Substitutions in a minibinder against a Clostridium ImmA/IrrE family metallo-endopeptidase

A tyrosine, offering both an aromatic ring and a hydroxyl group, stands out from one strand of the target, an ImmA/IrrE family metallo-endopeptidase from Clostridium. Around it lie hydrophobic strand residues and loops bearing charged side chains. The binder is a helical protein of 80 residues.

Target sequence: MTYEELLTEALENDIDIVEFSLKGQGKGYYCDNIIIIDSNIHTNTEKKCILAEELGHHFKNYSNIIKKSTNSLKQENLARRWGHAKLISIFSLLDAFNNGITSRFELAKYLDVTEEFLQESIETMKAKYGTHLELDNYIIYFEPYFGVLRIN

Starting binder: SDTQRALRVLLKLAEESGLDDEWANSPNGFEAFSKYLRMGMKIFKKQVRGEKIDEKDAEDLKKEFGIEPELFEKAMKKLQ

Folding the sequences together gives this model.
């Protein structure tokens, strides 16, 4: 999914998004159905990754009674997990493997995400599935390095 | 949208007023930034309904953020 497609989804959820310089306030900002994306970000790929995280604040924050009982680190982790699942799935990783993608750099480009976002997404999947996941005739490894093996 | 244009005007006004620098150097900068946006959008919504900036809103802008009401009105005229 593209940055423009993700912007469209945000609009459909009554979220107002602007690009503006966030001097000293980080790369993204979410409050009360408003998202600001730092205009100093050079690529739409990075803007998309930031937008996905900020949307995670909306959906976790909107649904939450937790807001008063949760420390900021837990809220940030929930938002990142939501953003990772929005842009990357087990099936998208298998699709990349079946198309001959062999390096983390190539995988990040294939999925149209930053390498940092990809690495964080793999950590999220490791936390959910453990060191590996068996799916159909594949074994997907999350530790020590991300990898896919086909089972004969 | 009108909301996106209002946000850009509010953010530009904060930049021109030096508030972005103040917030960047303050431990309470994130909270102050959030309060500014909420107050600004509240006043914008009143203006959309045809209401002028009342004395209370003008005082709040000046007391909370050091923004003269005349400067705010000038910036928001570009939306009309």
């Amino acid at each position: 999914m593209t940055y423009e497609e993700l912007l469209t989804e945000a609009l459909e959820n009554d979220i107002d998004i602007v690009e503006f310089s966030l001097k000293g306030q980080g790369k993204g900002y979410y409050c009360d159905n408003i998202i600001i994306i730092d205009s100093n970000i050079h690529t739409n790929t990075e803007k998309k990754c930031i937008l996905a995280e900020e949307l995670g604040h909306h959906f976790k924050n909107y649904s939450n009674i937790i807001k008063k009982s949760t420390n900021s680190l837990k809220q940030e982790n929930l938002a990142r997990r939501w953003g990772h699942a929005k842009l990357i799935s087990i099936f998208s990783l298998l699709d990349a493997f079946n198309n001959g993608i062999t390096s983390r750099f190539e995988l990040a480009k294939y999925l149209d995400v930053t390498e940092e976002f990809l690495q964080e997404s793999i950590e999220t999947m490791k936390a959910k599935y453990g060191t590996h996941l068996e799916l159909d005739n594949y074994i997907i490894y999350f530790e020590p390095y991300f990898g896919v093996l086909r089972i004969n | 949208s009108d909301t996106q244009r209002a946000l850009r005007v509010l953010l530009k006004l904060a930049e021109e007023s030096g508030l972005d620098d103040e917030w960047a150097n303050s431990p309470n900068g994130f909270e102050a930034f959030s309060k500014y946006l909420r107050m600004g959008m509240k006043i914008f919504k009143k203006q959309v309904r045809g209401e002028k900036i009342d004395e209370k809103d003008a005082e709040d802008l000046k007391k909370e953020f050091g923004i003269e009401p005349e400067l705010f009105e000038k910036a928001m005229k570009k939306l009309q």

All structures and effects on binding described here come from computational prediction, with no laboratory measurement behind them. Each candidate is built on and compared with the template, meaning the best design so far. Target residues are labelled as such, and all others belong to the binder.

1. On helix 3, S34 hydrogen-bonds to target Y29, the strand tyrosine, and R38 forms a salt bridge with target D32 in a loop. What would you expect from S34A/R38K? Result: Expect weaker binding, so the template stays. The candidate has no reliable pose to inspect. Alanine lacks serine's hydroxyl and lysine holds its charge differently from arginine, so either could contribute.

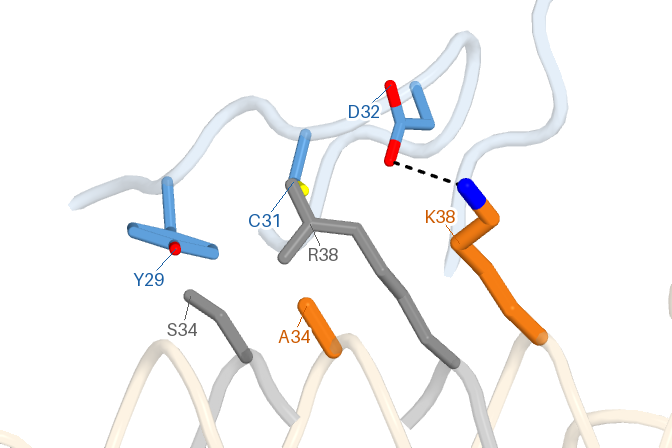
S34A/R38K is shown near target Y29, C31 and D32, with old side chains gray, new ones orange and target residues blue. Here and below, any dashes link polar atoms that lie close in one sampled model; the text counts only contacts that most of the models share.

2. K12M/R38V replaces a helix 1 lysine that grazes target F20 and the arginine paired with target D32. You need a binder at least as good as the template: does this one qualify? Result: No, it is predicted to fall short. Two positive side chains become nonpolar, but the modelled placement is too uncertain to show which change matters.

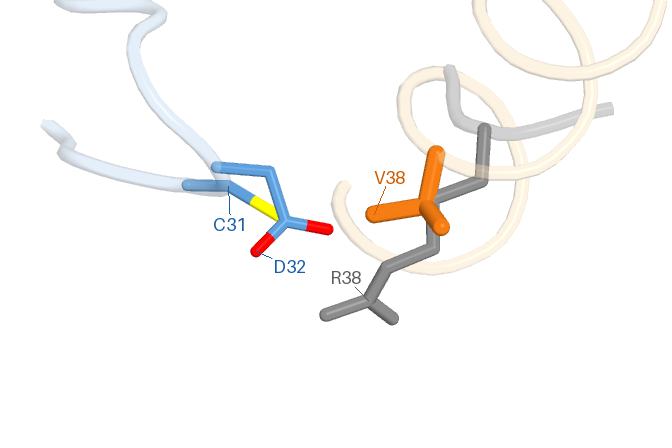
R38V is shown beside target C31 and D32.

3. On helix 1, Q4 hydrogen-bonds to the backbone of target I17 and rests on target V18, while L11 lies against target F20 and I36. On helix 2, D20 touches target K23. Claim: Q4R/L11M/D20E improves on the template. Agree or disagree? Result: Disagree; predicted binding is worse. No trustworthy pose emerges, leaving the cause unresolved among these longer or more flexible side chains.

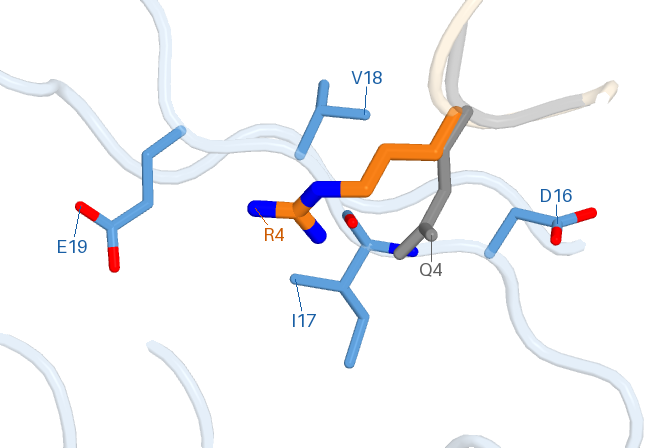
Q4R is laid onto the template's pose near target D16, I17, V18 and E19.

4. K12 only brushes target F20, and D20 lies against target K23 in a loop. Would K12E/D20Q make the complex more or less stable? Result: Far more stable, by prediction, and this becomes the template. E12 settles against target F20. Q20 keeps the contact with target K23 and hydrogen-bonds to the backbone of target S21 and K23, while the unchanged E15 gains a salt bridge to target K23. Unlike aspartate, glutamine can donate hydrogen bonds, and a more negative helix 1 may suit the target lysine. Either substitution could account for the gain.

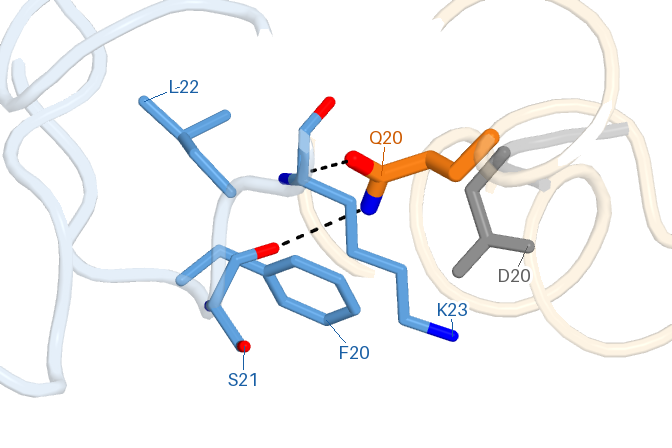
D20Q is shown with target F20, S21, L22 and K23.

5. L7 on helix 1 meets target V18 and I34. On helix 3, F33 spans target L22, Q25, Y29 and I36, and L37 leans on target Y29. What should L7F/F33L/L37V do? Result: Expect much weaker binding. The candidate cannot be placed with confidence. All these residues remain hydrophobic, which suggests that shape matters here as well as oiliness.

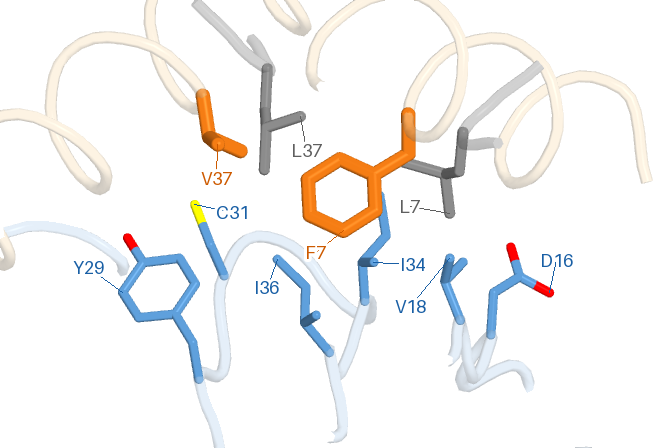
L7F and L37V are shown among target V18, Y29, I34 and I36.

6. R8 on helix 1 rests on target V18, and F30 on helix 3 rests on target Y29. Does R8Q/F30K at least equal the template? Result: Yes, it surpasses it in predicted binding and takes its place. Q8 and E15 now touch target F20, and the backbones of K30 and S34 hydrogen-bond to target Y29. Removing the phenyl ring may let helix 3 sit better against the tyrosine, although that effect is not separated from R8Q.

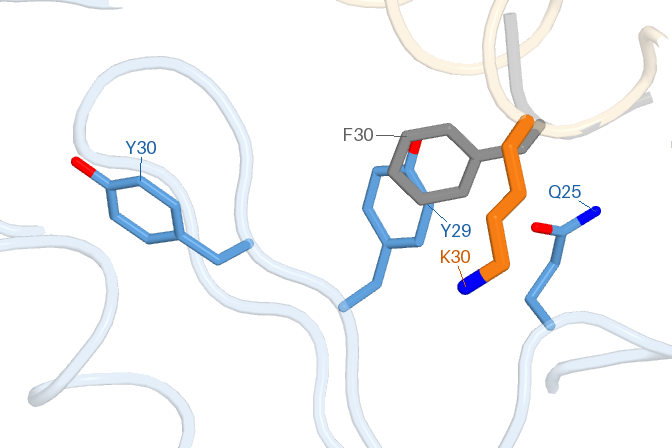
F30K is shown near target Q25, Y29 and Y30.

7. Q8 contacts target F20, and L37 contacts target Y29. Claim: Q8Y/L37E makes a better binder. Do you agree? Result: Disagree; it is predicted to bind far worse. Y8 covers target V18 and F20 and hydrogen-bonds to the backbone of target E19. E37 touches target I34 but brings its negative charge close to target D32, and F33 loses target L22. Repulsion, together with a carboxylate on a hydrophobic surface, probably outweighs anything the new tyrosine adds.

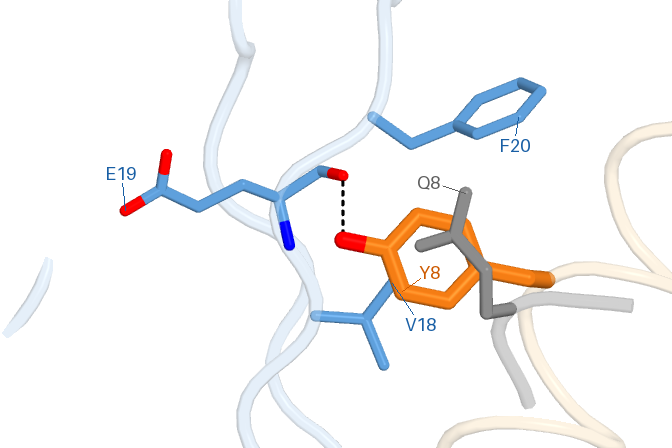
Q8Y is shown alongside target V18, E19 and F20.

8. Q4 bonds to the backbone of target I17 and touches target V18, while R38 lies against target C31 and pairs with target D32. How would Q4L/R38D affect the stability of the complex? Result: The modelled complex is much less stable. L4 meets target I34 instead, D38 finds no lasting partner, and other helix 1 residues lose contacts with target D16, V18 and F20. Leucine cannot supply a side-chain hydrogen bond, and aspartate may be repelled by target D32, so both are plausible causes.

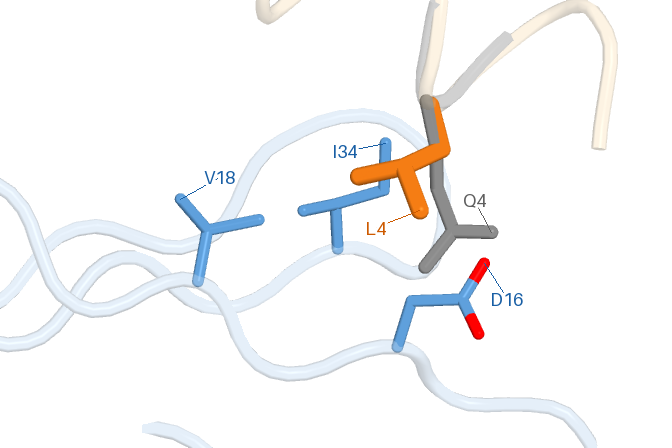
Q4L is shown near target D16, V18 and I34, with the old binder laid onto the new pose.

9. Q8 touches target F20, while S34 hydrogen-bonds to target Y29 and L37 presses against that same tyrosine. What would you expect from Q8R/S34D/L37I? Result: Expect stronger binding; this is the new template. R8 returns to target V18. D34 both hydrogen-bonds to and lies against target Y29, which I37 also touches, although K30 loses its backbone bond there. L7 gains target I36, and A24 gains target K23. A carboxylate is a good acceptor for a tyrosine hydroxyl, and isoleucine may refine the fit, but neither effect is isolated.

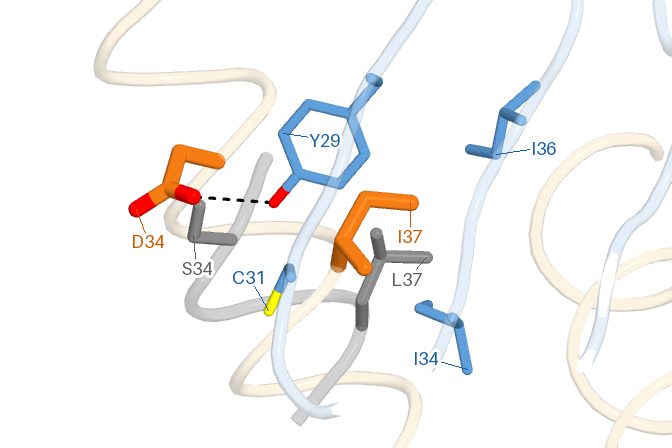
S34D and L37I are shown with target Y29, C31, I34 and I36.

10. R38 touches target C31 and pairs with target D32, and M41, further along helix 3, skims target I34. Is R38W/M41V at least as good as the template? Result: Yes, it roughly matches it in predicted binding, and the template is kept. W38 only grazes target D32, and V41 remains marginal at target I34. The salt bridge therefore seems dispensable, at least in this combination.

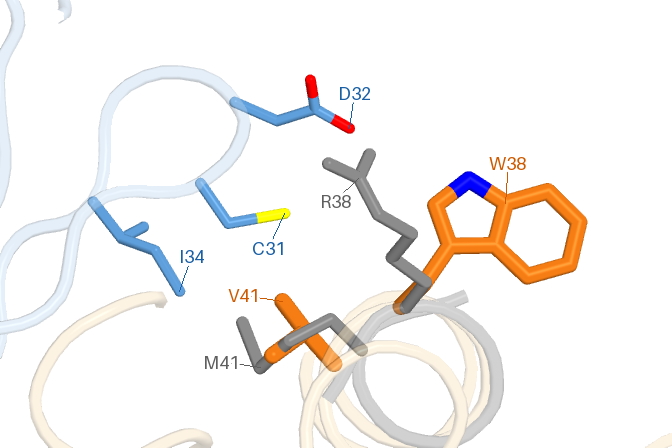
R38W/M41V is shown near target C31, D32 and I34.

11. F33 sits among target L22, Q25, Y29 and I36, and R38 reaches target C31 and D32. Claim: F33Y/R38F beats the template. Agree or disagree? Result: Disagree; computed binding is far worse. Y33 keeps its neighbours except target Q25, F38 makes no stable contact, and Q20 and A24 let go of target K23. Since an aromatic residue at position 38 is tolerated in candidate 10, suspicion falls on the added hydroxyl in a largely nonpolar setting, though F38 may share the blame.

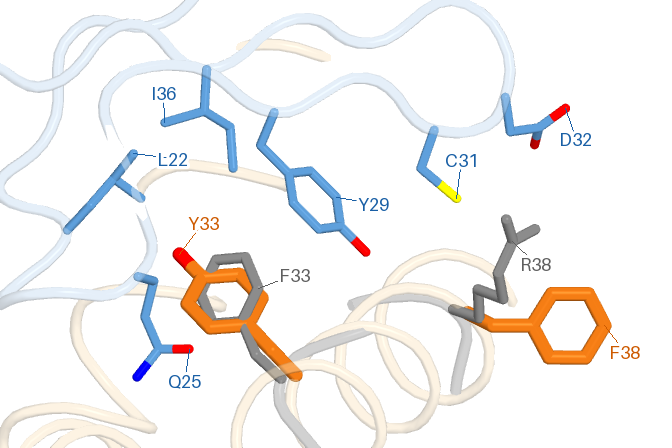
F33Y/R38F is shown with target L22, Q25, Y29, C31, D32 and I36.

12. E12 rests on target F20, and binder G29, on helix 3, lies just within reach of target Q25. Would E12L/G29Y give a more or less stable complex? Result: Far less stable, as modelled. L12 still meets target F20, the new binder tyrosine lies against target G24, and F33 loses target Q25. A large ring replacing glycine may crowd this loop, and losing the negative charge at position 12 may also hurt.

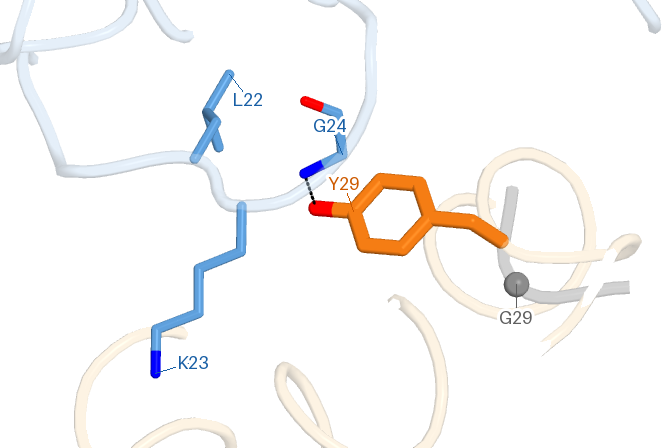
Binder G29Y is shown beside target L22, K23 and G24.

13. L11 contacts target F20 and I36, and D21 on helix 2 forms a salt bridge with target K23. What is likely to follow from L11V/D21A? Result: Expect far weaker binding. The binder shifts, with V11 touching target F20, L22 and K23, and A21 holding no consistent contact. S1, T3 and Q4 all part from target D16. Valine may be too short to reach target I36, and alanine cannot replace the salt bridge.

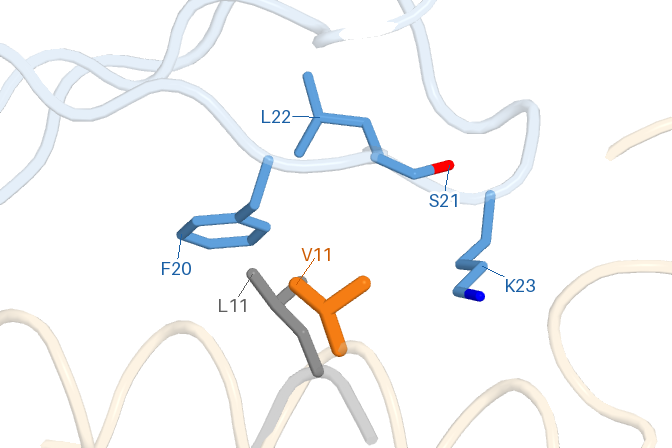
L11V is shown near target F20, S21, L22 and K23, with the old binder laid onto the new pose.

14. E12 touches target F20, I37 touches target Y29, and R38 meets target C31 and D32. Does E12Q/I37F/R38K clear the bar set by the template? Result: No, its predicted binding falls short. F37 spreads across target Y29, C31, I34 and I36, but L7 loses target I34. Q12 scarcely reaches target F20, and K38 keeps target C31 without the salt bridge. The larger ring may compete with L7 for space, and its extra contacts appear not to offset the losses.

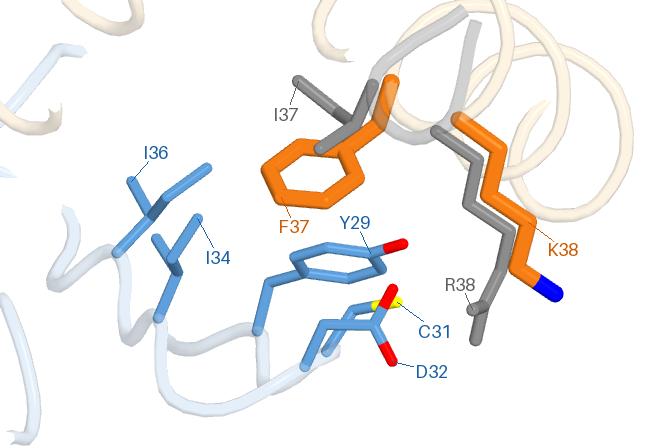
I37F and R38K are shown among target Y29, C31, D32, I34 and I36.

15. On helix 1, L11 lies against target F20 and I36, and E15 pairs with target K23. Claim: L11K/E15K is an improvement. Do you agree? Result: Disagree; modelled binding is weaker. K11 retains only target F20, K15 has no steady partner, and L7 loses target I36. The likely costs are a charge on the hydrophobic patch and a positive residue where an acid used to meet the target lysine.

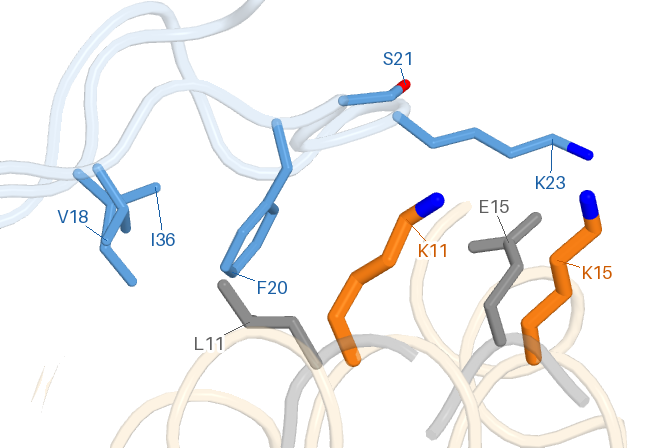
L11K/E15K is shown with target V18, F20, S21, K23 and I36.

16. R8 leans on target V18, while F33 spans target L22, Q25, Y29 and I36. With R8Y/F33K, is the complex more or less stable? Result: It is predicted to be less stable. Y8 again covers target V18 and F20 and bonds to the backbone of target E19. K33 hydrogen-bonds to target Q25 and touches target Y29, but gives up target L22 and I36. The new polar bonds probably cannot repay the lost hydrophobic packing, though Y8 may carry a cost too.

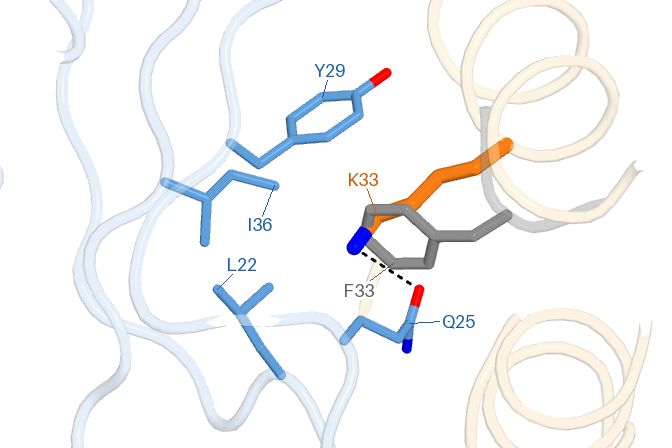
F33K is shown amid target L22, Q25, Y29 and I36.

17. L7 nestles among target V18, I34 and I36, I37 meets target Y29, and R38 reaches target C31 and D32. What would you expect from L7W/I37M/R38W? Result: Expect a large drop in binding. M37 keeps target Y29, but W7 and F33 both lack contact with target I36, and Q20 loses its bond to the backbone of target K23. W38 has no persistent contact, and K45 pairs with target D32 instead. Tryptophan may be too bulky for position 7, a reading consistent with candidate 5, though neither candidate isolates it.

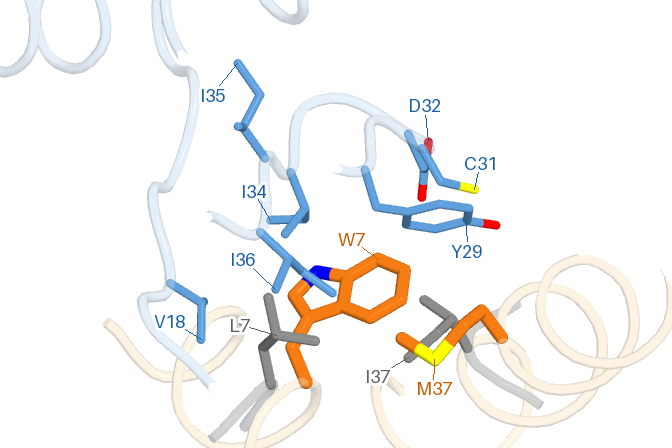
L7W and I37M are shown near target V18, Y29, I34 and I36.

18. Q4 touches target D16 and V18 and bonds to the backbone of target I17, while D21 pairs with target K23. Does Q4R/D21E measure up to the template? Result: Yes, predicted binding is about equal, and the template stays. R4 lies along target D16, I17 and V18 without the hydrogen bond, and E21 keeps the salt bridge while also resting against target K23. A long polar residue at position 4 and either acid at position 21 appear acceptable.

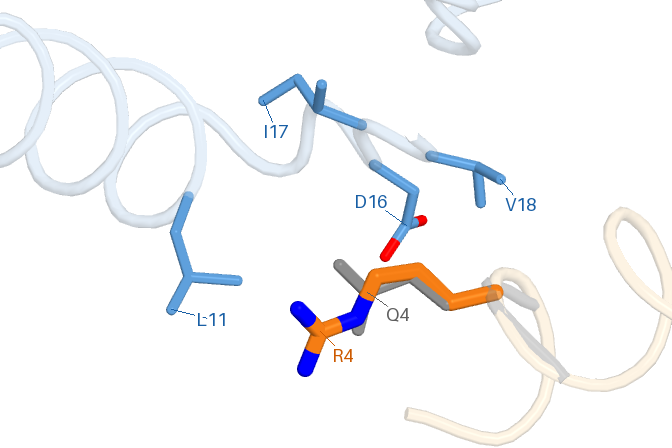
Q4R is shown beside target L11, D16, I17 and V18.

The best design overall is candidate 9, which is predicted to bind far better than the start and has a confidently modelled interface. It carries K12E/D20Q/F30K/S34D/L37I, with position 8 back at its original arginine.

Final binder: SDTQRALRVLLELAEESGLQDEWANSPNGKEAFDKYIRMGMKIFKKQVRGEKIDEKDAEDLKKEFGIEPELFEKAMKKLQ

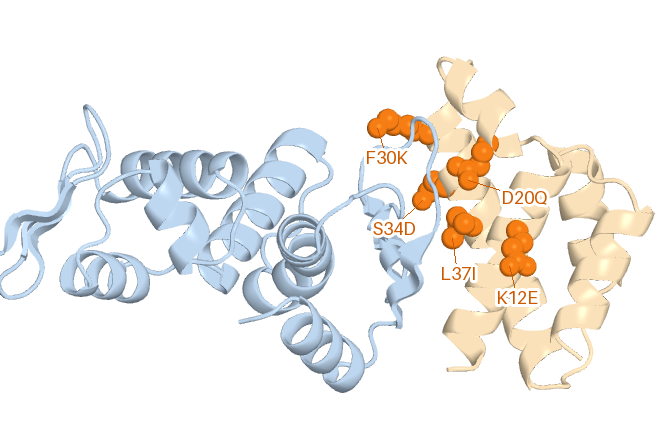
The whole final complex is shown with the target pale blue, the binder pale orange and the side chains that differ from the start as orange spheres.

The predictions favor a closely fitted hydrophobic centre. Leucines at binder positions 7 and 11 cover target V18, F20, I34 and I36, phenylalanine at 33 spans target L22, Y29 and I36, and isoleucine or leucine at 37 supports target Y29. That tyrosine also takes a hydrogen bond from position 34, an aspartate in the best design, and does not appear to need an aromatic partner at position 30.

Around this centre, the predictions favor polar partners for the loop bearing target K23: glutamine at 20 for its backbone, acids at 15 and 21 for its charge, and glutamate nearby at 12. Glutamine or arginine suits position 4 along the target strand. Arginine at 38 pairs with target D32, although one candidate does about as well without that bridge.

They disfavor large rings at binder positions 7 and 29, valine or lysine at 11, tyrosine or lysine at 33, positive charge facing target K23, and acids at 37 or 38 near target D32. Because every candidate combines substitutions, each of these preferences remains an inference about the individual position.